# Mutating a minibinder against EACC1

The target is EACC1, an effector-associated constant component from Streptomycetaceae; the sequence here may be a single domain of it. The binding site is largely helical, with adjoining loops, and mixes aromatic and small side chains with charged ones.

Target sequence: MDVRIRIECTDAAEGNAAELTEAFADWLGEDRAVAAHADIRKVRQPRNDGGMSGDVLSWISLGTSSGFSAAALAYSHLSYRASLPRRVQAATRLVIERGSTRVTIEGGSADDVSRIAQALGAAELAGPAASADPLA

Starting minibinder, 89 residues: SPADLAKFKTELEAGFEERLEKYSDEVSPDGLDLMIKVLANFLKGAAAEPAAMSADQLEELKDSPLDNTDRALAERAEVEKAEAEAANN

The two are predicted to dock like this:
Amino acid sequence: MDVRIRIECTDAAEGNAAELTEAFADWLGEDRAVAAHADIRKVRQPRNDGGMSGDVLSWISLGTSSGFSAAALAYSHLSYRASLPRRVQAATRLVIERGSTRVTIEGGSADDVSRIAQALGAAELAGPAASADPLA
Amino acid sequence: SPADLAKFKTELEAGFEERLEKYSDEVSPDGLDLMIKVLANFLKGAAAEPAAMSADQLEELKDSPLDNTDRALAERAEVEKAEAEAANN
């Protein structure tokens, strides 16, 4: 199944989102527990700004396969956030989209670990299958 | 099983502590505390899931958090060094 992932920034760090998303894709590619069970692709789209810039990273496409672990993804994300400058950590959030479901992760709390698993339809963390946020 | 989860937690905490010690001279106390919170929140979140994970799944999961802890601490050391150099410039 395909999952879209990106880093969004608050107004204070708004210019960094594409760069942080690209770095996260590289971080995930080095995580063997994630990369062994997922196809990680960087998806770029042309900017509509009069042709001044080339393609920018829009999201990470994560094609998960049998054996994929939502817990491994959650720890990879939490550790990635912890690796960033403190100001950047506070100004970023993770957005996960699967189909019509969108989940935004703003911190590194235990609730956020569960929300990542839920966003991925996470049989492997054995949460209930039921409640996805219906936002598009 | 509960016993498999307890073993997993004990081994992960021991390996995590070794990595904190490895970086204790390179990463600030605040940076080390941040990593402690990352592990604590992960274990709390993972423990909230039913014991659906087999011993094989736990064994596969064990090495990734420790490798990621190493990467995060190494990056924190570099970030804190660069910030100190910028402040002195």

Every structure and binding effect below is a computed estimate, and none has been measured.

In the starting design, which is the first lead, binder helix 2 lays L34, V38 and F42 along target A71, Y75, L78 and A82. Binder helix 3 runs from target H37, past W27, E30, D31 and Y75, to P85. Each mutant is made from the current lead and compared with it.

## A46->D/N68->Q

Is the A46->D/N68->Q mutant a better binder than the current lead?

Prediction: No, it is a far poorer one, with no reliable bound pose. In the lead, binder A46 on helix 2 grazes target V113, while binder N68 on helix 3 hydrogen-bonds to target D31 and rests against Y75. A charge beside valine or an overlong amide could each be responsible.

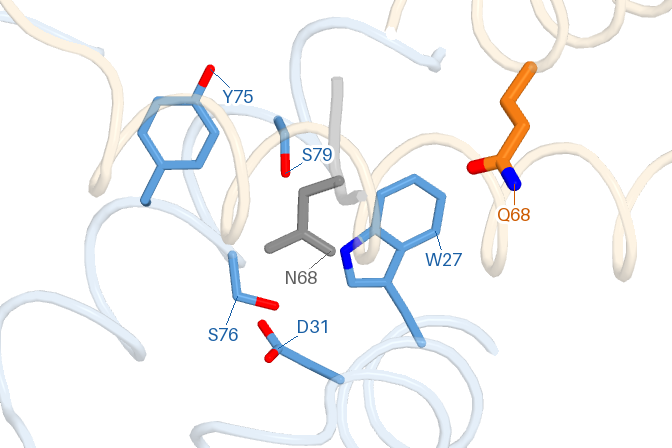
Binder N68->Q laid onto the lead's pose, with the old side chain gray, the new one orange, and target residues including D31 and Y75 blue. Throughout, dashed lines are the polar contacts of just the one model drawn; the discussion ignores those that don't recur across predictions.

## R71->E

If I introduce R71->E, does binding go down?

Prediction: Yes, it drops steeply. Binder R71 on helix 3 forms a salt bridge with target E30, lies against W27 and hydrogen-bonds to its backbone. The mutant has no dependable pose, plausibly because glutamate turns attraction to this acidic patch into repulsion.

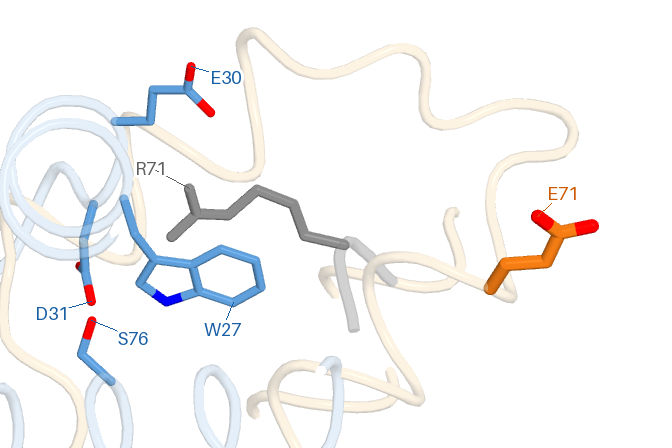
Binder R71->E laid onto the lead's pose beside target W27, E30 and D31.

## R76->L

How would you describe the impact of R76->L on binding?

Prediction: Strongly negative, most likely. Binder R76 on helix 3 hydrogen-bonds to the backbone of target A82 and L84. Leucine's side chain cannot do so and apparently offers too little in exchange, though no trustworthy pose is available to confirm this.

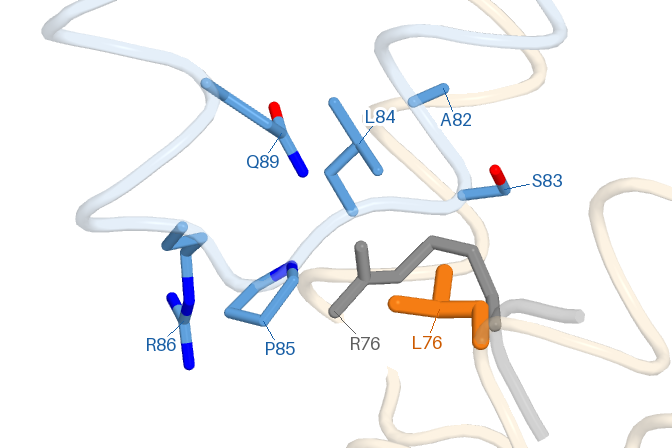
Binder R76->L near target A82, L84 and P85.

## L39->E

Is L39->E expected to strengthen or weaken binding?

Prediction: It weakens binding greatly, leaving the binder's placement uncertain. Binder L39 on helix 2 only brushes target Y75. A carboxylate may be costly to bury near that ring, or may disturb the binder's own packing.

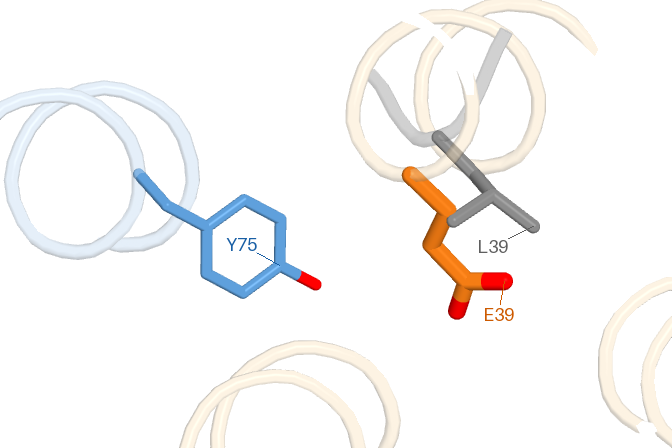
Binder L39->E beside target Y75.

## L39->G/R76->E

How would L39->G/R76->E change the interaction with the target?

Prediction: It would weaken it severely, and no convincing complex emerges. Glycine removes the binder side chain that skims target Y75 and may loosen helix 2. Glutamate cannot donate binder R76's hydrogen bonds to the backbone of target A82 and L84. The two effects cannot be separated.

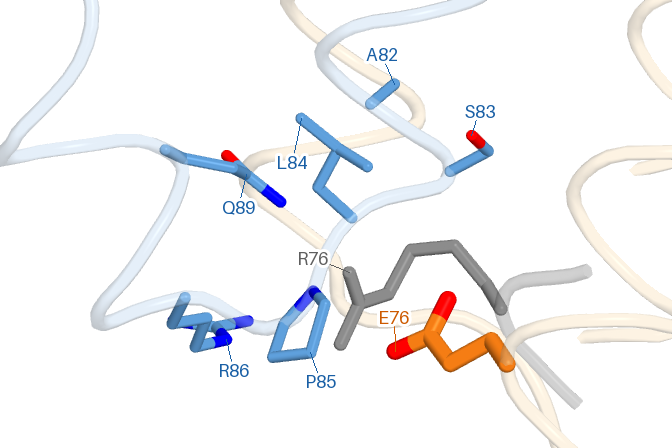
Binder R76->E near target A82, L84 and R86.

## M35->Q

Would dropping M35->Q from the panel mean missing a better binder?

Prediction: No, binding declines. Binder M35 on helix 2 lightly touches target A82. Glutamine grazes target Y75, S79 and A82, but neighbouring binder L34 stops packing against that alanine. Faint polar touches seem a poor exchange for nonpolar packing.

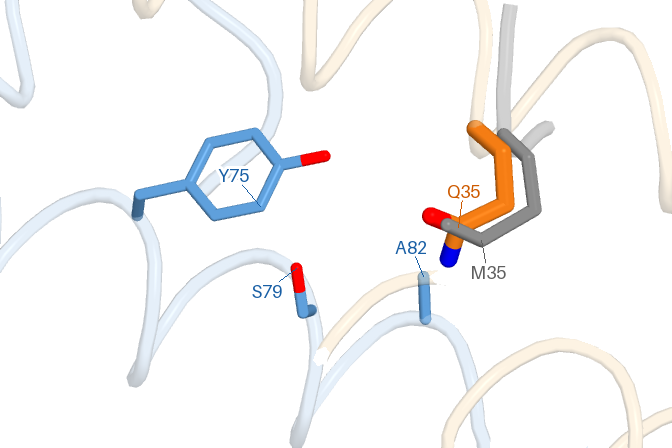
Binder M35->Q with target Y75, S79 and A82.

## R71->A

Does the R71->A version bind better than the current lead?

Prediction: No, it binds much more poorly and cannot be placed with confidence. Alanine is too short for binder R71's contacts with target W27 and E30. Since it adds no repelling charge, the loss suggests that arginine's own interactions matter.

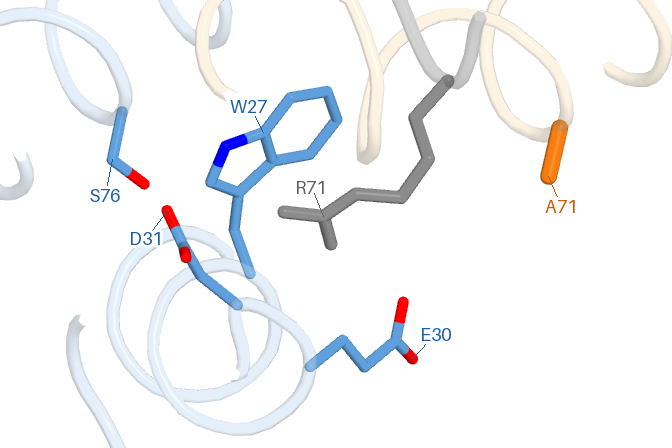
Binder R71->A superimposed on the lead's pose near target W27 and E30.

## F16->Y/L61->K

If I introduce F16->Y/L61->K, does binding fall?

Prediction: Yes, sharply, and no clear pose remains. Binder F16 on helix 1 just reaches target Y75, and binder L61 on helix 3 covers target A72. Lysine on that nonpolar spot is a plausible cause, but the added hydroxyl cannot be cleared.

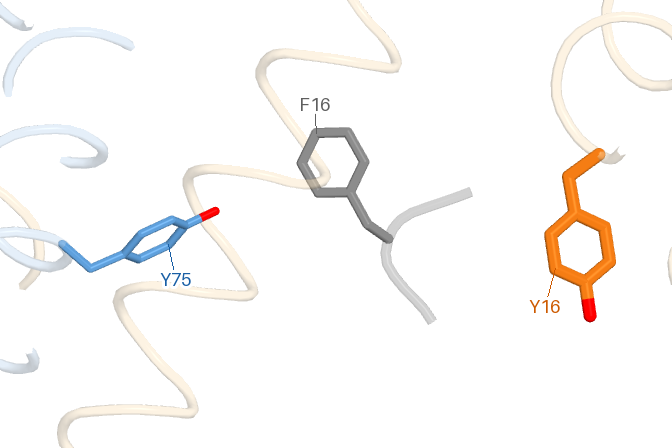
Binder F16->Y laid onto the lead's pose beside target Y75.

## A46->G

What impact does A46->G have on binding?

Prediction: Very negative, most likely, with no reliable pose. The slight contact between binder A46 and target V113 hardly explains so large a loss. Glycine's flexibility may destabilize helix 2, and since the aspartate mutant also fares badly, a small, helix-forming residue appears to suit this position.

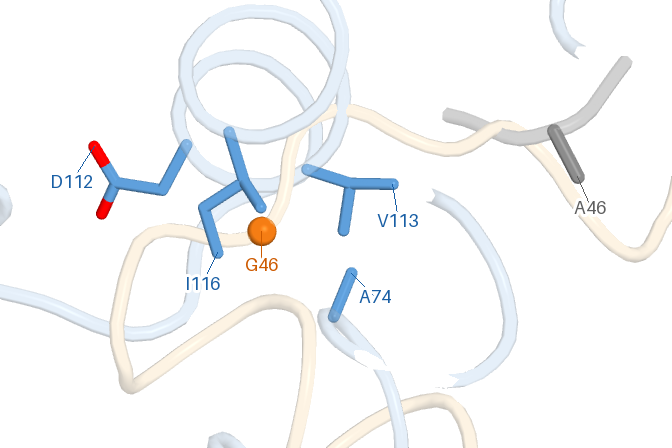
Binder A46->G laid onto the lead's pose near target A74, V113 and I116.

## K37->E/R76->I

Is K37->E/R76->I expected to strengthen or weaken binding?

Prediction: It strengthens binding, and both mutations pass into the current lead. Binder K37 on helix 2 has no lasting target contact, whereas glutamate brushes target G108. Binder I76 replaces arginine's backbone hydrogen bonds with packing against target A82, and binder E60 now also presses on target H37.

Those hydrogen bonds thus look dispensable here, although R76->L alone fares badly. Isoleucine's branching may fit better, or E37 may compensate. Neither mutation is tested alone, so neither earns the credit.

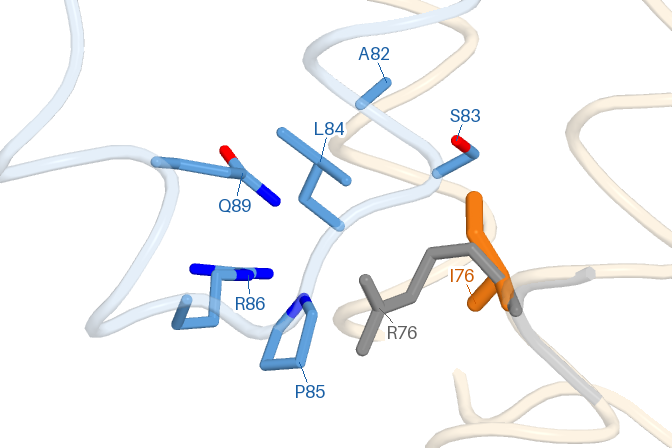
Binder R76->I near target A82, L84 and P85.

## F42->Y

How would F42->Y alter the interaction?

Prediction: It would likely make little difference, so the lead keeps F42. Either ring on binder helix 2 sits against target A71 and Y75. Binder E49 gains hydrogen bonds to target S69 and the A70 backbone, while binder E60 loses its packing on target H37. The hydroxyl seems tolerated without net benefit.

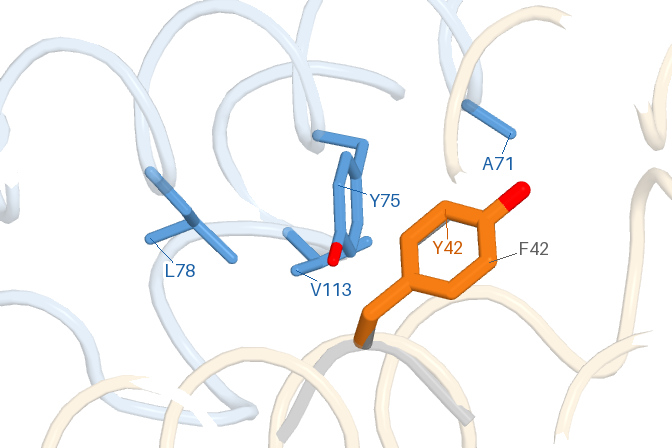
Binder F42->Y among target A71, Y75, L78 and V113.

## F16->K

I am tempted to skip F16->K. Would I miss a better binder?

Prediction: No, it binds less well. Lysine loses binder F16's glancing contact with target Y75, although binder L39 now settles against that ring. Phenylalanine may support the binder's helical bundle in a way a charged side chain cannot.

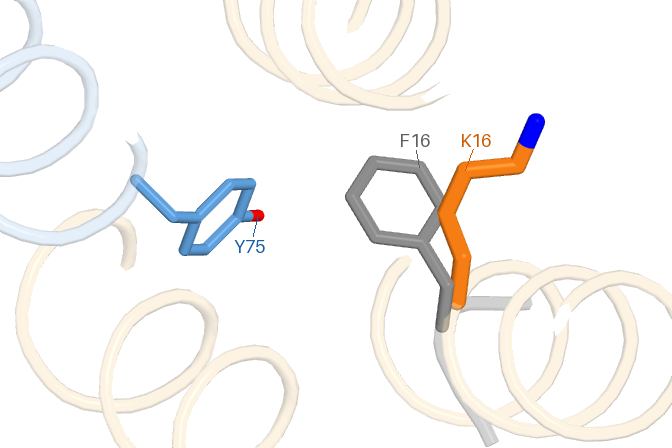
Binder F16->K with target Y75.

## E83->L

Is the E83->L mutant an improvement on the current lead?

Prediction: No, it is a far poorer binder, without a credible pose. Binder E83, near the end of helix 3, only skims target P85, so the contacts do not explain the loss.

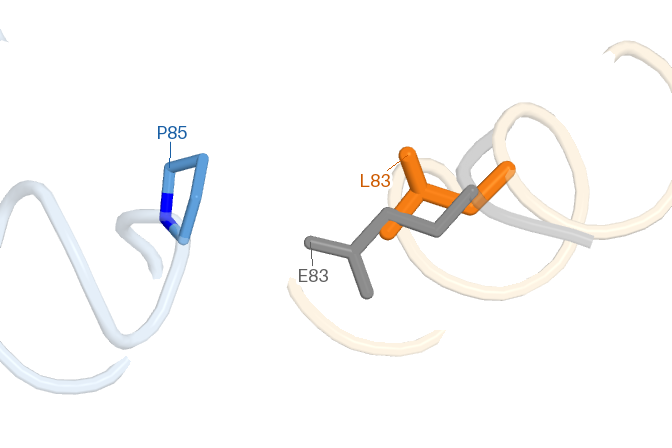
Binder E83->L superimposed on the lead's pose beside target P85.

## E37->L

Does binding go down with E37->L?

Prediction: Yes, it drops. Binder E37's light touch on target G108 disappears with leucine. This suggests that glutamate is useful beside the loop, perhaps because a polar group suits the rim, but it does not isolate the earlier gain over lysine.

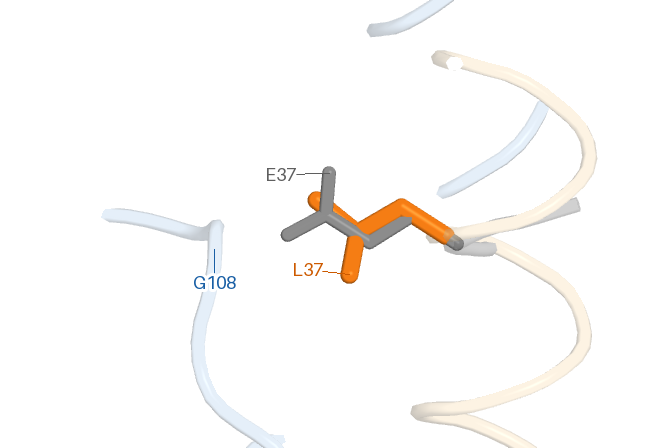
Binder E37->L near target G108.

## P50->R/E60->H

How would you describe the effect of P50->R/E60->H?

Prediction: Heavily negative, most likely, with the pose unresolved. Binder P50 on helix 2 makes no consistent target contact, while binder E60 hydrogen-bonds to and leans on target H37. Histidine may spoil that pairing, or replacing proline may alter the local backbone.

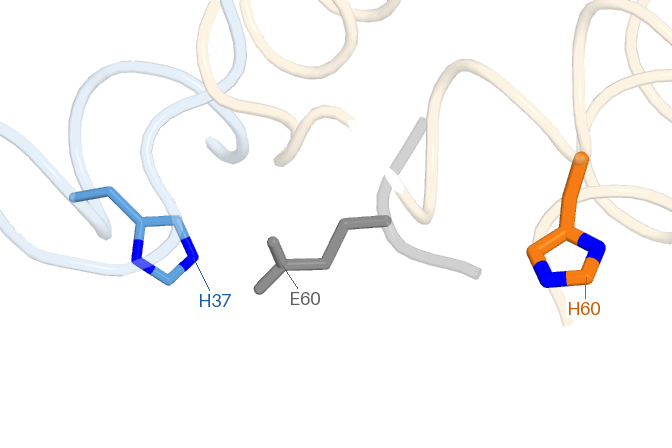
Binder E60->H laid onto the lead's pose beside target H37.

## F42->L/R71->L

Should F42->L/R71->L strengthen or weaken binding?

Prediction: It weakens binding drastically, and no dependable complex forms. Leucine lacks the broad ring that binder F42 sets against target A71 and Y75, and the charge that binder R71 offers target E30. Earlier mutants suggest that losing arginine could suffice, so the effect of F42->L stays unknown.

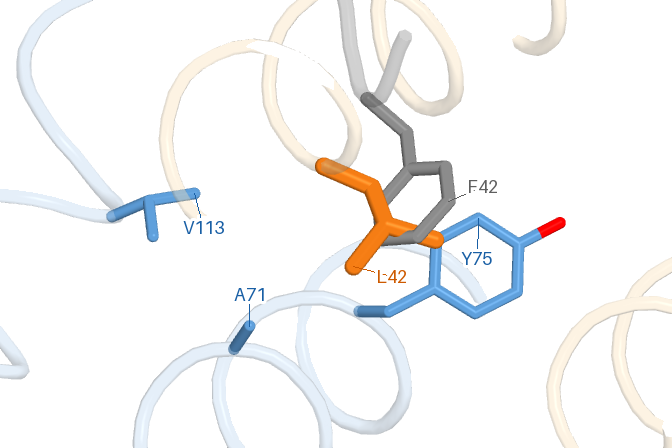
Binder F42->L with target A71, Y75 and V113.

## R71->P/E83->M

What would R71->P/E83->M do to the interaction?

Prediction: It would weaken it greatly, leaving no trustworthy pose. Proline cannot reproduce binder R71's bonds to target W27 and E30, and may kink helix 3. Replacing binder E83, at the edge of target P85, could add to the damage.

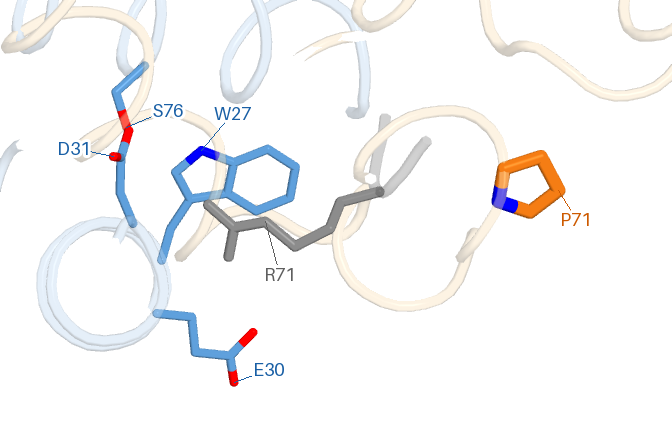
Binder R71->P laid onto the lead's pose near target W27, E30 and D31.

## P65->S

Would leaving P65->S off the panel mean missing a better binder?

Prediction: Yes, it binds far better and becomes the current lead. On binder helix 3, serine lies against target Y75, as proline does. Elsewhere, binder N41 gains packing on target G108, binder E49 touches and hydrogen-bonds to target S69, and binder E60 loses its packing on target H37.

Similar shifts at E49 and E60 accompany F42->Y without benefit, so they are unlikely to be the whole explanation. Serine restores a backbone NH, which may let helix 3 relax into a better fit.

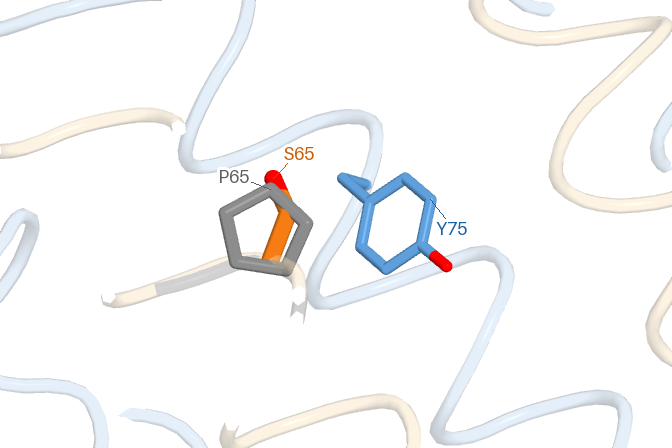
Binder P65->S beside target Y75.

## The final design

The best design carries K37->E/P65->S/R76->I and is predicted to bind far better than the starting one, with a confidently modelled interface.

Final sequence: SPADLAKFKTELEAGFEERLEKYSDEVSPDGLDLMIEVLANFLKGAAAEPAAMSADQLEELKDSSLDNTDRALAEIAEVEKAEAEAANN

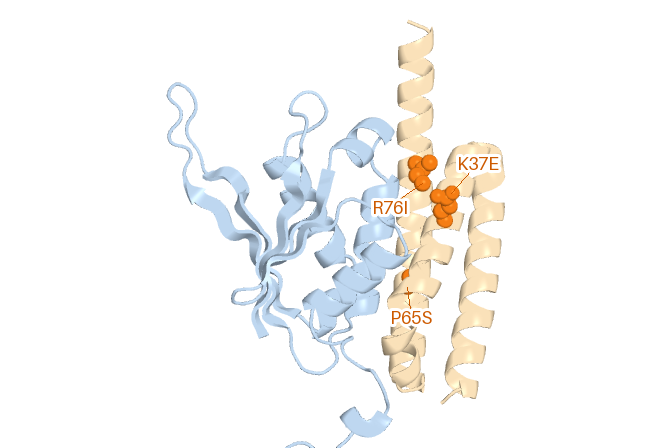
The final complex, with the target pale blue, the binder pale orange, and the side chains from K37->E/P65->S/R76->I as orange spheres.

## What EACC1 wants from a binder

The predictions favor nonpolar cover along the target helix from A71 to A82, supplied by binder L34, V38, F42, L61 and I76. Tyrosine serves about as well at position 42. Binder S65, N68 and T69 help surround target Y75.

Around that core, they favor matched polar partners. The best supported is binder R71 against target W27 and E30, since every mutant replacing it is predicted to bind far worse. Binder S64 and N68 hydrogen-bond to target D31, binder E60 to target H37, binder N41 to the target G108 backbone, and binder E49 to target S69 and the adjacent backbone.

The predictions also prefer serine over proline at binder position 65, and E37 together with I76. They disfavor glutamate at binder position 39, lysine at 16, glutamine at 35, glycine at 46, and leucine at 37, 76 or 83. Most of these positions scarcely touch the target, so a light contact does not make a residue safe to change.